# Mutating a minibinder against a SpoU methyltransferase

The target is a tRNA/rRNA methyltransferase SpoU type domain-containing protein from Lentisphaerota.

Target sequence: MQEGDRTTPVSSAVLPVVVVLDSLRSAFNVGNIFRLAEATRVERIVTCGCTATPPHPKLAKTARGCDASVPCRHVDTAAVALDELHQQGYAVYGVETAATAEVIWKAAWRLPAAIVFGNEALGISHEALARCDGFVRLPCFGTKNSINVGNCAAVVLYQVLGQWLAGREV

Starting binder: MREEQKREILEAVKGLRNVIKLAEKLGDKDGVKNAKEILEILKEILKERFGLSEEEIEEMVKEL

The two are predicted to dock like this:
């Protein structure tokens, strides 16, 4: 590894964000996130645990080709992935509902960032939570309607994209 | 406390409008759809818990 690899190859056209998917159950949700990642031009997706990973027949259908265009790597656990990302200089953020999480609209993202989305039922694994530098949340209480992880990913990715674009126009 | 929660949700409505605008600019129909689904949930909370009309929501978001 040479100096500045993480900072030099990330051109102004690529959002300096890595999406980490910690054991998502639904290939449909993963496919939605691949499409969102392509649209926002994130650096790559890291799939962990049981998360559907290319090549995967159901994912190929739901991602509509974005599984071929968005760089993707599988890592056995999110903990290992996050340790690697820390060593590469990424700030690690978990998307959680904890009261201590920063409301997404007030988050000041440190870039480059790794953003972790967790299992639809179980959330982010305990070991991955321990490796997060910060947490963000969406304000949504008091309904039985759960926000789908794909909906959450859209808001999070576009919010960080908006911040990044605004900072480049200064 | 109850006013703080209302303000937080109104700020989220404003933020979601900006997300939707950016997704539209990029032509990302999936991004628009996903963000609009959350926007509708938040507006329903404002209507059912805080008694706001659609017009009141629009006016209060403009004032943020």
């Amino acid at each position: 590894m040479q100096e500045g690899d993480r900072t030099t190859p990330v051109s102004s056209a690529v959002l300096p964000v890595v999406v980490v998917l910690d054991s998502l159950r639904s290939a449909f949700n993963v496919g939605n996130i691949f499409r969102l990642a392509e649209a926002t031009r994130v650096e790559r997706i890291v799939t962990c645990g049981c998360t559907a990973t290319p090549p995967h027949p159901k994912l190929a259908k739901t991602a509509r080709g974005c599984d071929a265009s968005v760089p993707c790597r599988h890592v056995d656990t999110a903990a290992v992935a996050l340790d690697e990302l820390h060593q590469q200089g990424y700030a690690v953020y978990g998307v959680e509902t904890a009261a201590t999480a920063e409301v997404i609209w007030k988050a000041a993202w440190r870039l480059p960032a790794a953003i972790v989305f967790g299992n639809e039922a179980l959330g982010i694994s305990h070991e991955a939570l321990a490796r997060c530098d910060g947490f963000v949340r969406l304000p949504c209480f008091g309904t039985k309607n759960s926000i789908n992880v794909g909906n959450c990913a859209a808001v999070v990715l576009y919010q960080v994209l908006g911040q990044w674009l605004a900072g480049r126009e200064v | 406390m109850r006013e703080e929660q209302k303000r937080e949700i109104l700020e989220a409505v404003k933020g979601l409008r900006n997300v939707i605008k950016l997704a539209e600019k990029l032509g990302d129909k999936d991004g628009v759809k996903n963000a609009k689904e959350i926007l509708e949930i938040l507006k329903e909370i404002l209507k059912e818990r805080f008694g706001l009309s659609e017009e009141e929501i629009e006016e209060m978001v403009k004032e943020l």

Every complex here is modeled, so structures and binding outcomes alike are predictions, not measurements.

## 1. What does E11L/L16W do?

On the binder's first helix, E11 grazes target W105 and K106, while L16 rests against target W105 and V155. The pair is predicted to be severely damaging, leaving no reliable binding pose. Tryptophan may be too bulky at position 16, though neither mutation is tested alone.

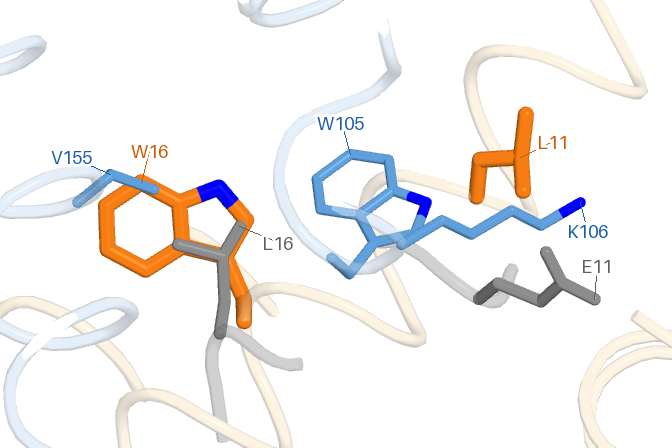
L16W and E11L near target W105, K106 and V155, with old side chains gray, new ones orange and target residues blue. Dashes in these pictures mark polar contacts in a single prediction; some don't hold up in repeat predictions, and the text doesn't count them.

## 2. How does R7Y/E8R fare?

In the same helix, R7 has no lasting target contact, but E8 lies against target V103 and P139 and forms a salt bridge with R137. The change is computed to be highly unfavorable, and the binder's placement becomes uncertain. Repulsion between the new arginine and target R137 is a plausible cause.

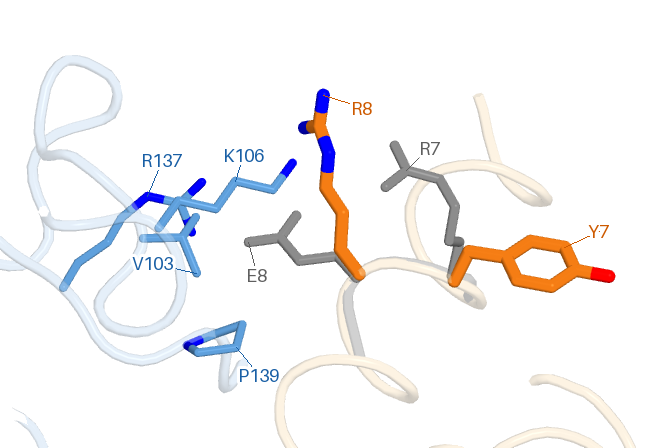
E8R and R7Y, overlaid on the parent's pose, near target V103, K106, R137 and P139.

## 3. What about E11D/A35Q?

This shortens binder E11, beside target W105 and K106, and enlarges second-helix A35, which has no consistent target partner. It is predicted to be very damaging. No dependable pose emerges, and the parent's sparse contacts here don't explain why.

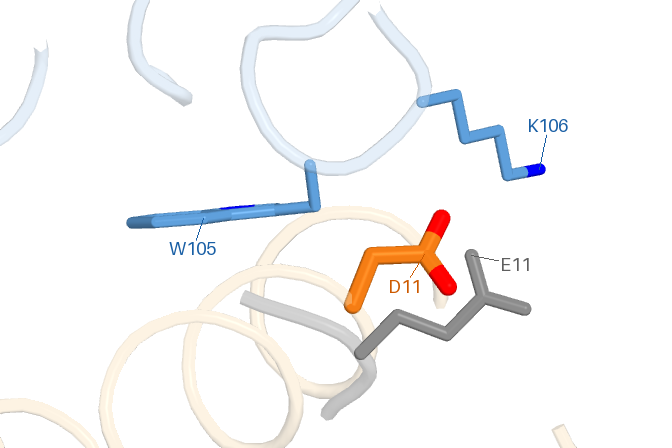
E11D beside target W105 and K106.

## 4. What happens with I41V?

Binder I41, on the second helix, only brushes target I147. Valine is predicted to be tolerated, with no gain, so the parent stays. It meets target N145 and I147, while binder R49 stops packing against target G142. These small shifts may offset each other.

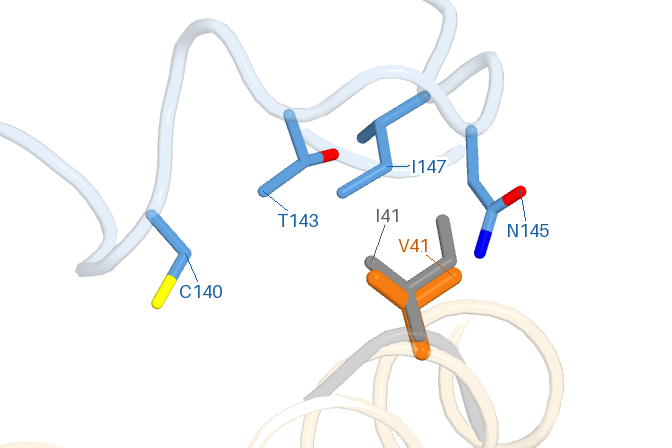
I41V among target C140, T143, N145 and I147.

## 5. What comes of D28E/G31H?

Binder loop residue D28 touches target A39 and Y158, hydrogen-bonding to the latter. Second-helix G31 skims target L36, A154 and Y158. Replacing both is computed to be strongly unfavorable.

Binder H31 contacts target L36 and takes over the Y158 hydrogen bond, leaving binder E28 with only A39. Other binder residues lose packing against target L165 and R35 and a hydrogen bond to N32. The larger side chains may wedge the surfaces apart.

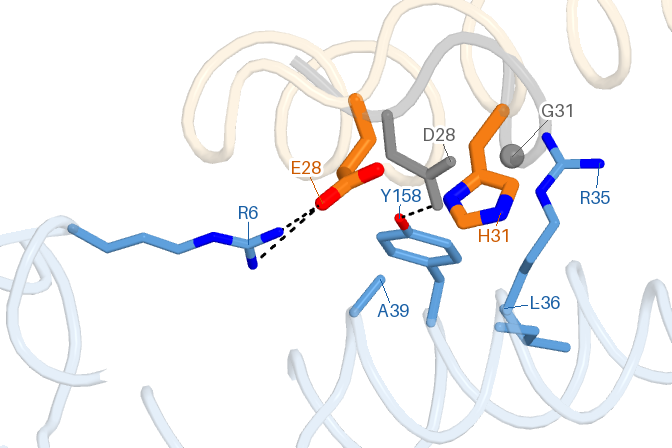
D28E and G31H near target R35, L36, A39 and Y158.

## 6. How does the target take V19I?

Binder V19 leans on target Y158 from the first helix. An extra carbon is computed to be neutral and is not kept. Isoleucine also reaches target W105 and V155, suggesting spare room but little reward for filling it.

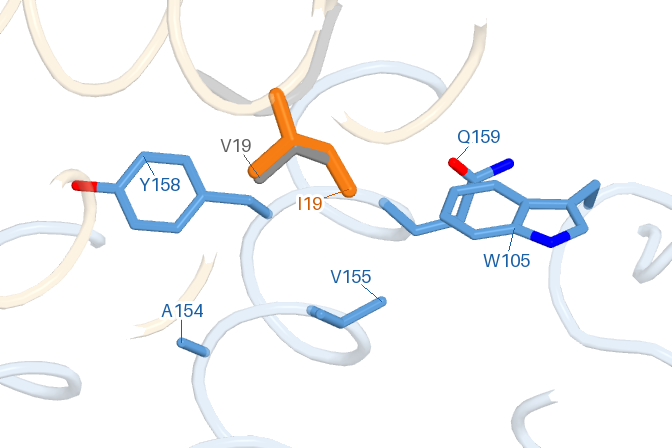
V19I beside target W105, V155 and Y158.

## 7. What is the effect of E11W/A12W?

Binder A12 sits against target W105 and P139, while E11 lightly touches target W105 and K106. Two tryptophans are predicted to be damaging. Both contact target W105, and binder W12 also meets I104, L138 and P139. However, binder E8 and R49 lose their packing against target P139 and G142, respectively, so the bulk may displace the binder.

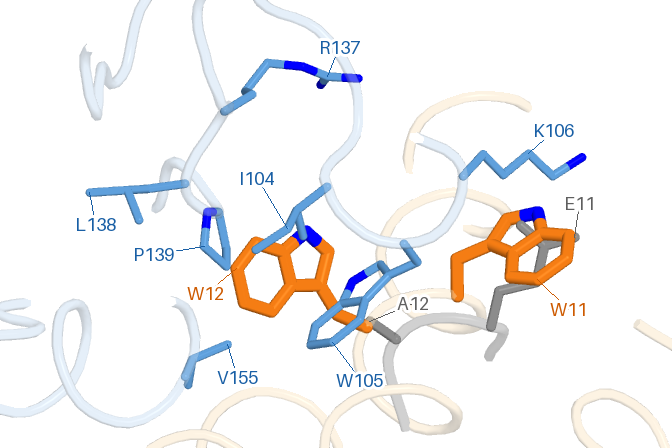
A12W and E11W near target I104, W105, L138 and P139.

## 8. Where does E11Q/L16A lead?

Binder E11 loses its charge near target K106, and L16, which contacts target W105 and V155, is cut back. The result is computed to be highly unfavorable, with no trustworthy pose. Together with trial 1, this suggests leucine is a good size, although E11 changes both times.

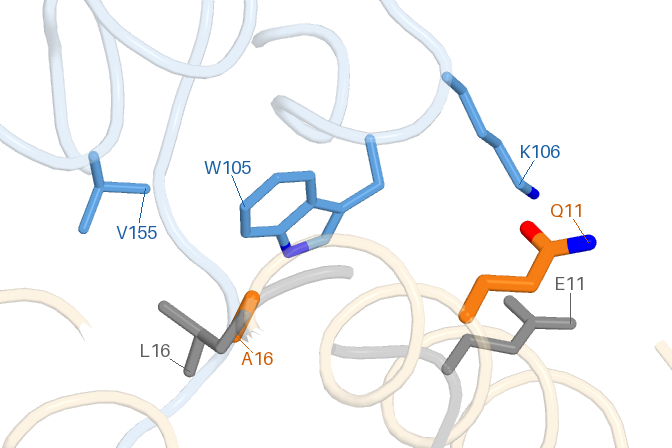
L16A and E11Q beside target W105, K106 and V155.

## 9. What does L42A do?

Binder L42, on the second helix, makes no persistent contact with the target. Alanine is predicted to be advantageous, and this variant becomes the parent. A42 makes none either, and binder R49 loses its packing against target G142, so the contacts don't explain the gain.

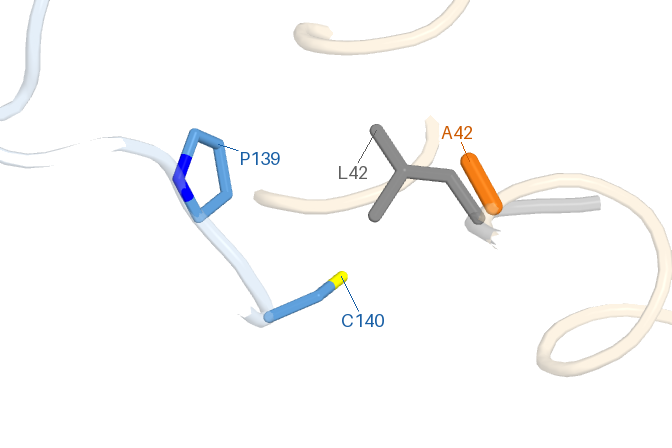
L42A near target P139 and C140.

## 10. How does E11P/V19S turn out?

Binder E11 borders target W105 and K106, and V19 presses against target Y158. This combination is predicted to be severely damaging, and no convincing pose is found. Proline may disrupt the first helix, while serine probably gives up useful nonpolar packing.

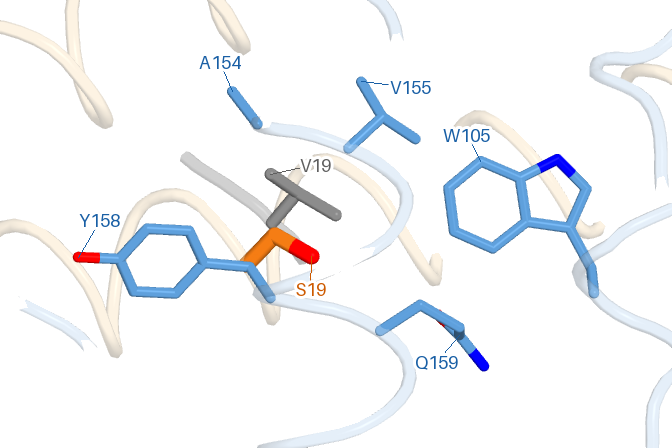
V19S near target W105, V155 and Y158.

## 11. What happens with G31V alone?

Binder G31 lies just within reach of target L36, A154 and Y158. Valine is computed to be strongly unfavorable. It contacts A154 and Y158, and binder I41 gains target N145, but binder D28 and D30 lose packing against target A39 and R35. Binder N34's hydrogen bond to target N32 also disappears. Glycine probably permits a closer approach.

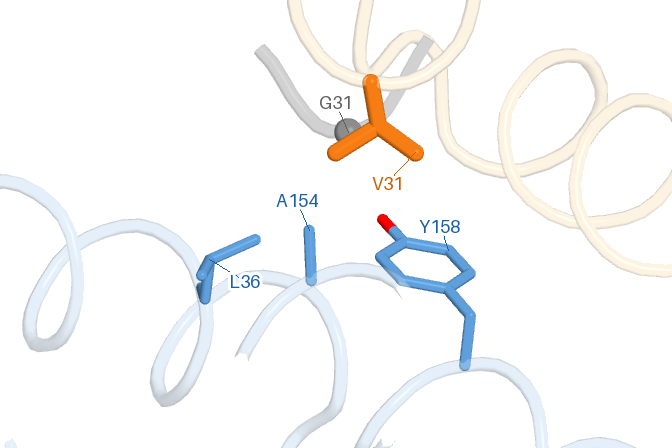
G31V facing target L36, A154 and Y158.

## 12. What does I38Y change?

In the parent, second-helix I38 contacts target N151. Tyrosine is predicted to be tolerated but is not carried forward. It reaches target L138, F141, I147 and V155 and hydrogen-bonds to the P139 backbone. Other contacts form too, but binder L16 loses target V155, perhaps cancelling the benefit.

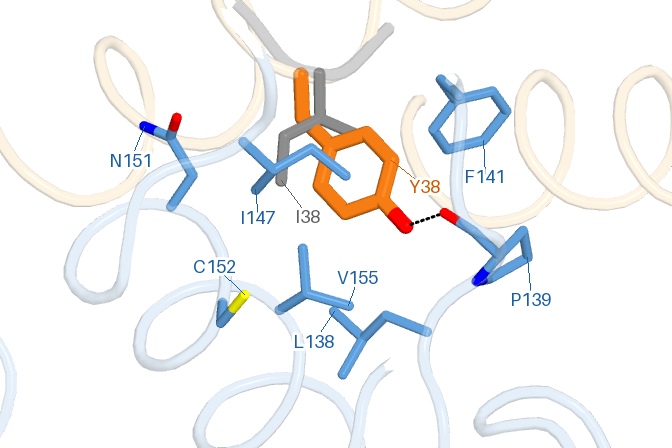
I38Y among target L138, P139, F141, I147 and V155.

## 13. And I38V/A42Y?

This trims binder I38, next to target N151, and enlarges A42, which lacks a regular target partner. The pair is computed to be favorable and becomes the parent.

Binder V38 nestles against target I147, N151 and V155, while Y42 lies on target P139 and hydrogen-bonds to its backbone. Binder Q5 and E37 gain packing against target F141 and N151, respectively. Valine may leave room for the tyrosine, but neither can be credited alone.

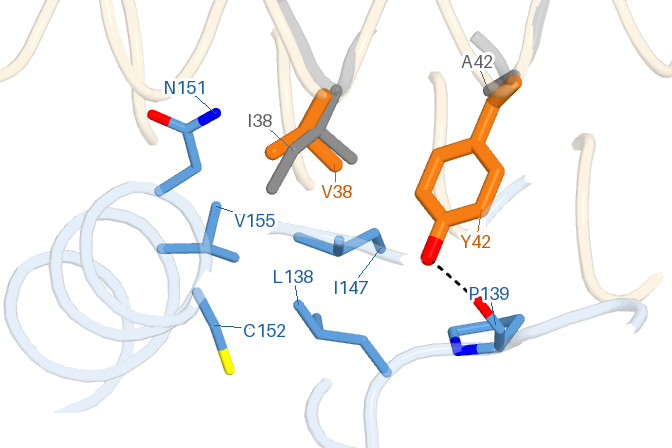
I38V and A42Y near target P139, I147, N151 and V155.

## 14. How does G15Q/L26I compare?

On the binder's first helix, G15 grazes target W105 and L26 rests on target Y158. The mutations are computed to be neutral, leaving the parent in place. Binder Q15 settles against W105, but I26 only brushes target A39 and Y158, and binder V19 loses target Q159. This looks like an even trade.

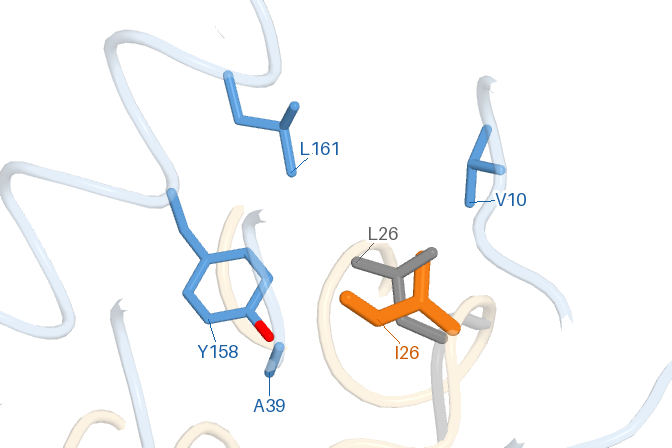
L26I near target A39, Y158 and L161.

## 15. What about G31L?

Leucine replaces the binder glycine that skims target L36, A154 and Y158. It is predicted to be very damaging. Although it contacts A154 and Y158, the binder loses D28's packing against target A39, E37's against target N151, and N34's hydrogen bond to target N32. As with histidine and valine, crowding seems likely.

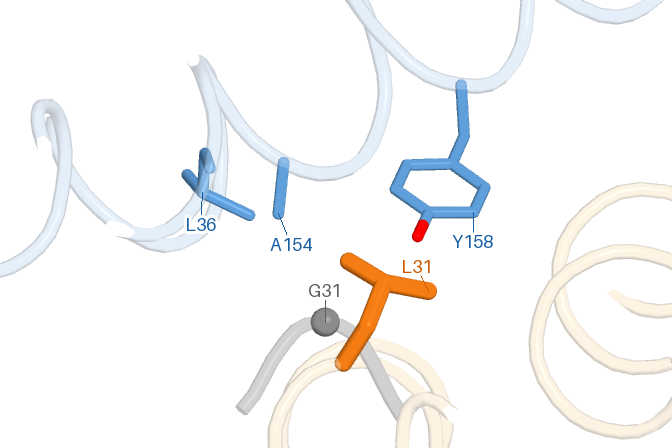
G31L facing target L36, A154 and Y158.

## 16. What follows from A12N/N34D?

Binder A12 touches target W105 and P139. Second-helix N34 hydrogen-bonds to target N32 and lies against N151 and A154. The pair is computed to be highly unfavorable.

Binder N12 gains a hydrogen bond to target W105, and D34 a salt bridge to target R35. Amid other shifts, binder E8 and E37 lose packing against target P139 and N151. Burying polar or charged groups may cost more than the new bonds repay.

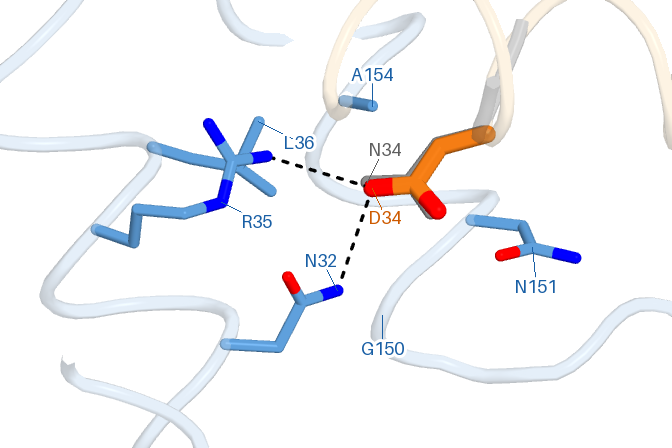
N34D among target N32, R35, N151 and A154.

## 17. What does A35V do?

Binder A35 makes glancing contact with target V155 in the parent. Valine is predicted to be tolerated, and the parent stays. New packing against target A154 and V155 may be balanced by binder D30's lost packing against target R35.

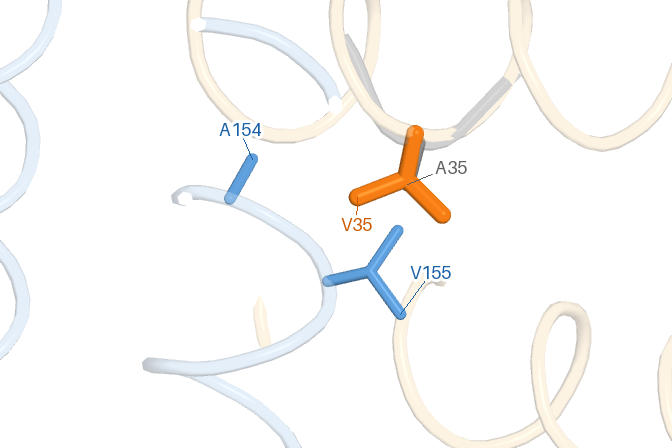
A35V beside target A154 and V155.

## What does this target want from a binder?

The best design comes from trial 13. It carries I38V/L42Y relative to the start, a combination predicted to be advantageous, and its interface is modeled with confidence.

Final binder: MREEQKREILEAVKGLRNVIKLAEKLGDKDGVKNAKEVLEIYKEILKERFGLSEEEIEEMVKEL

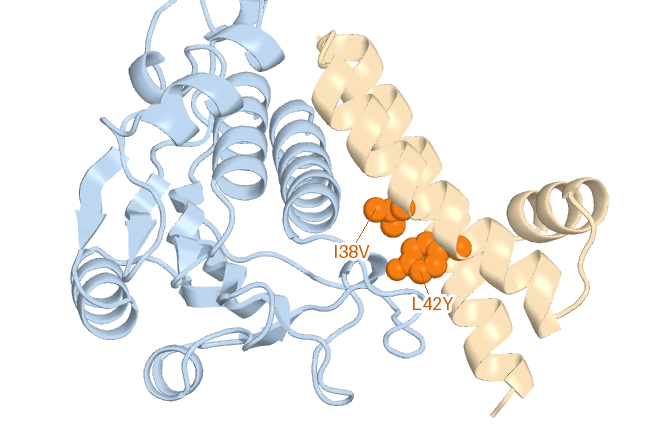
The final complex, with the target pale blue, the binder pale orange and side chains differing from the start as orange spheres.

The predictions favor modest nonpolar side chains along the binder's first helix. A12 and L16 cover target W105, P139 and V155, while binder V19, L22, A23 and L26 surround target Y158. On the second helix, they favor a compact V38 paired with Y42, which reaches the target's P139 backbone.

Around this core, the preferred models keep acidic binder residues opposite target arginines: E8 at R137, and D30 at R35 and R64. Binder D28, N34 and E37 supply hydrogen bonds to target Y158, N32 and N151, respectively.

The clearest predicted hazard is bulk in place of binder G31. Paired mutations also caution against reversing E8's charge, enlarging A12, resizing L16, making V19 or A35 polar, or charging N34. Every trial that changes E11 is computed to be unfavorable, though none isolates it. Added contacts alone are a poor guide, since the models often gain them at the expense of existing ones.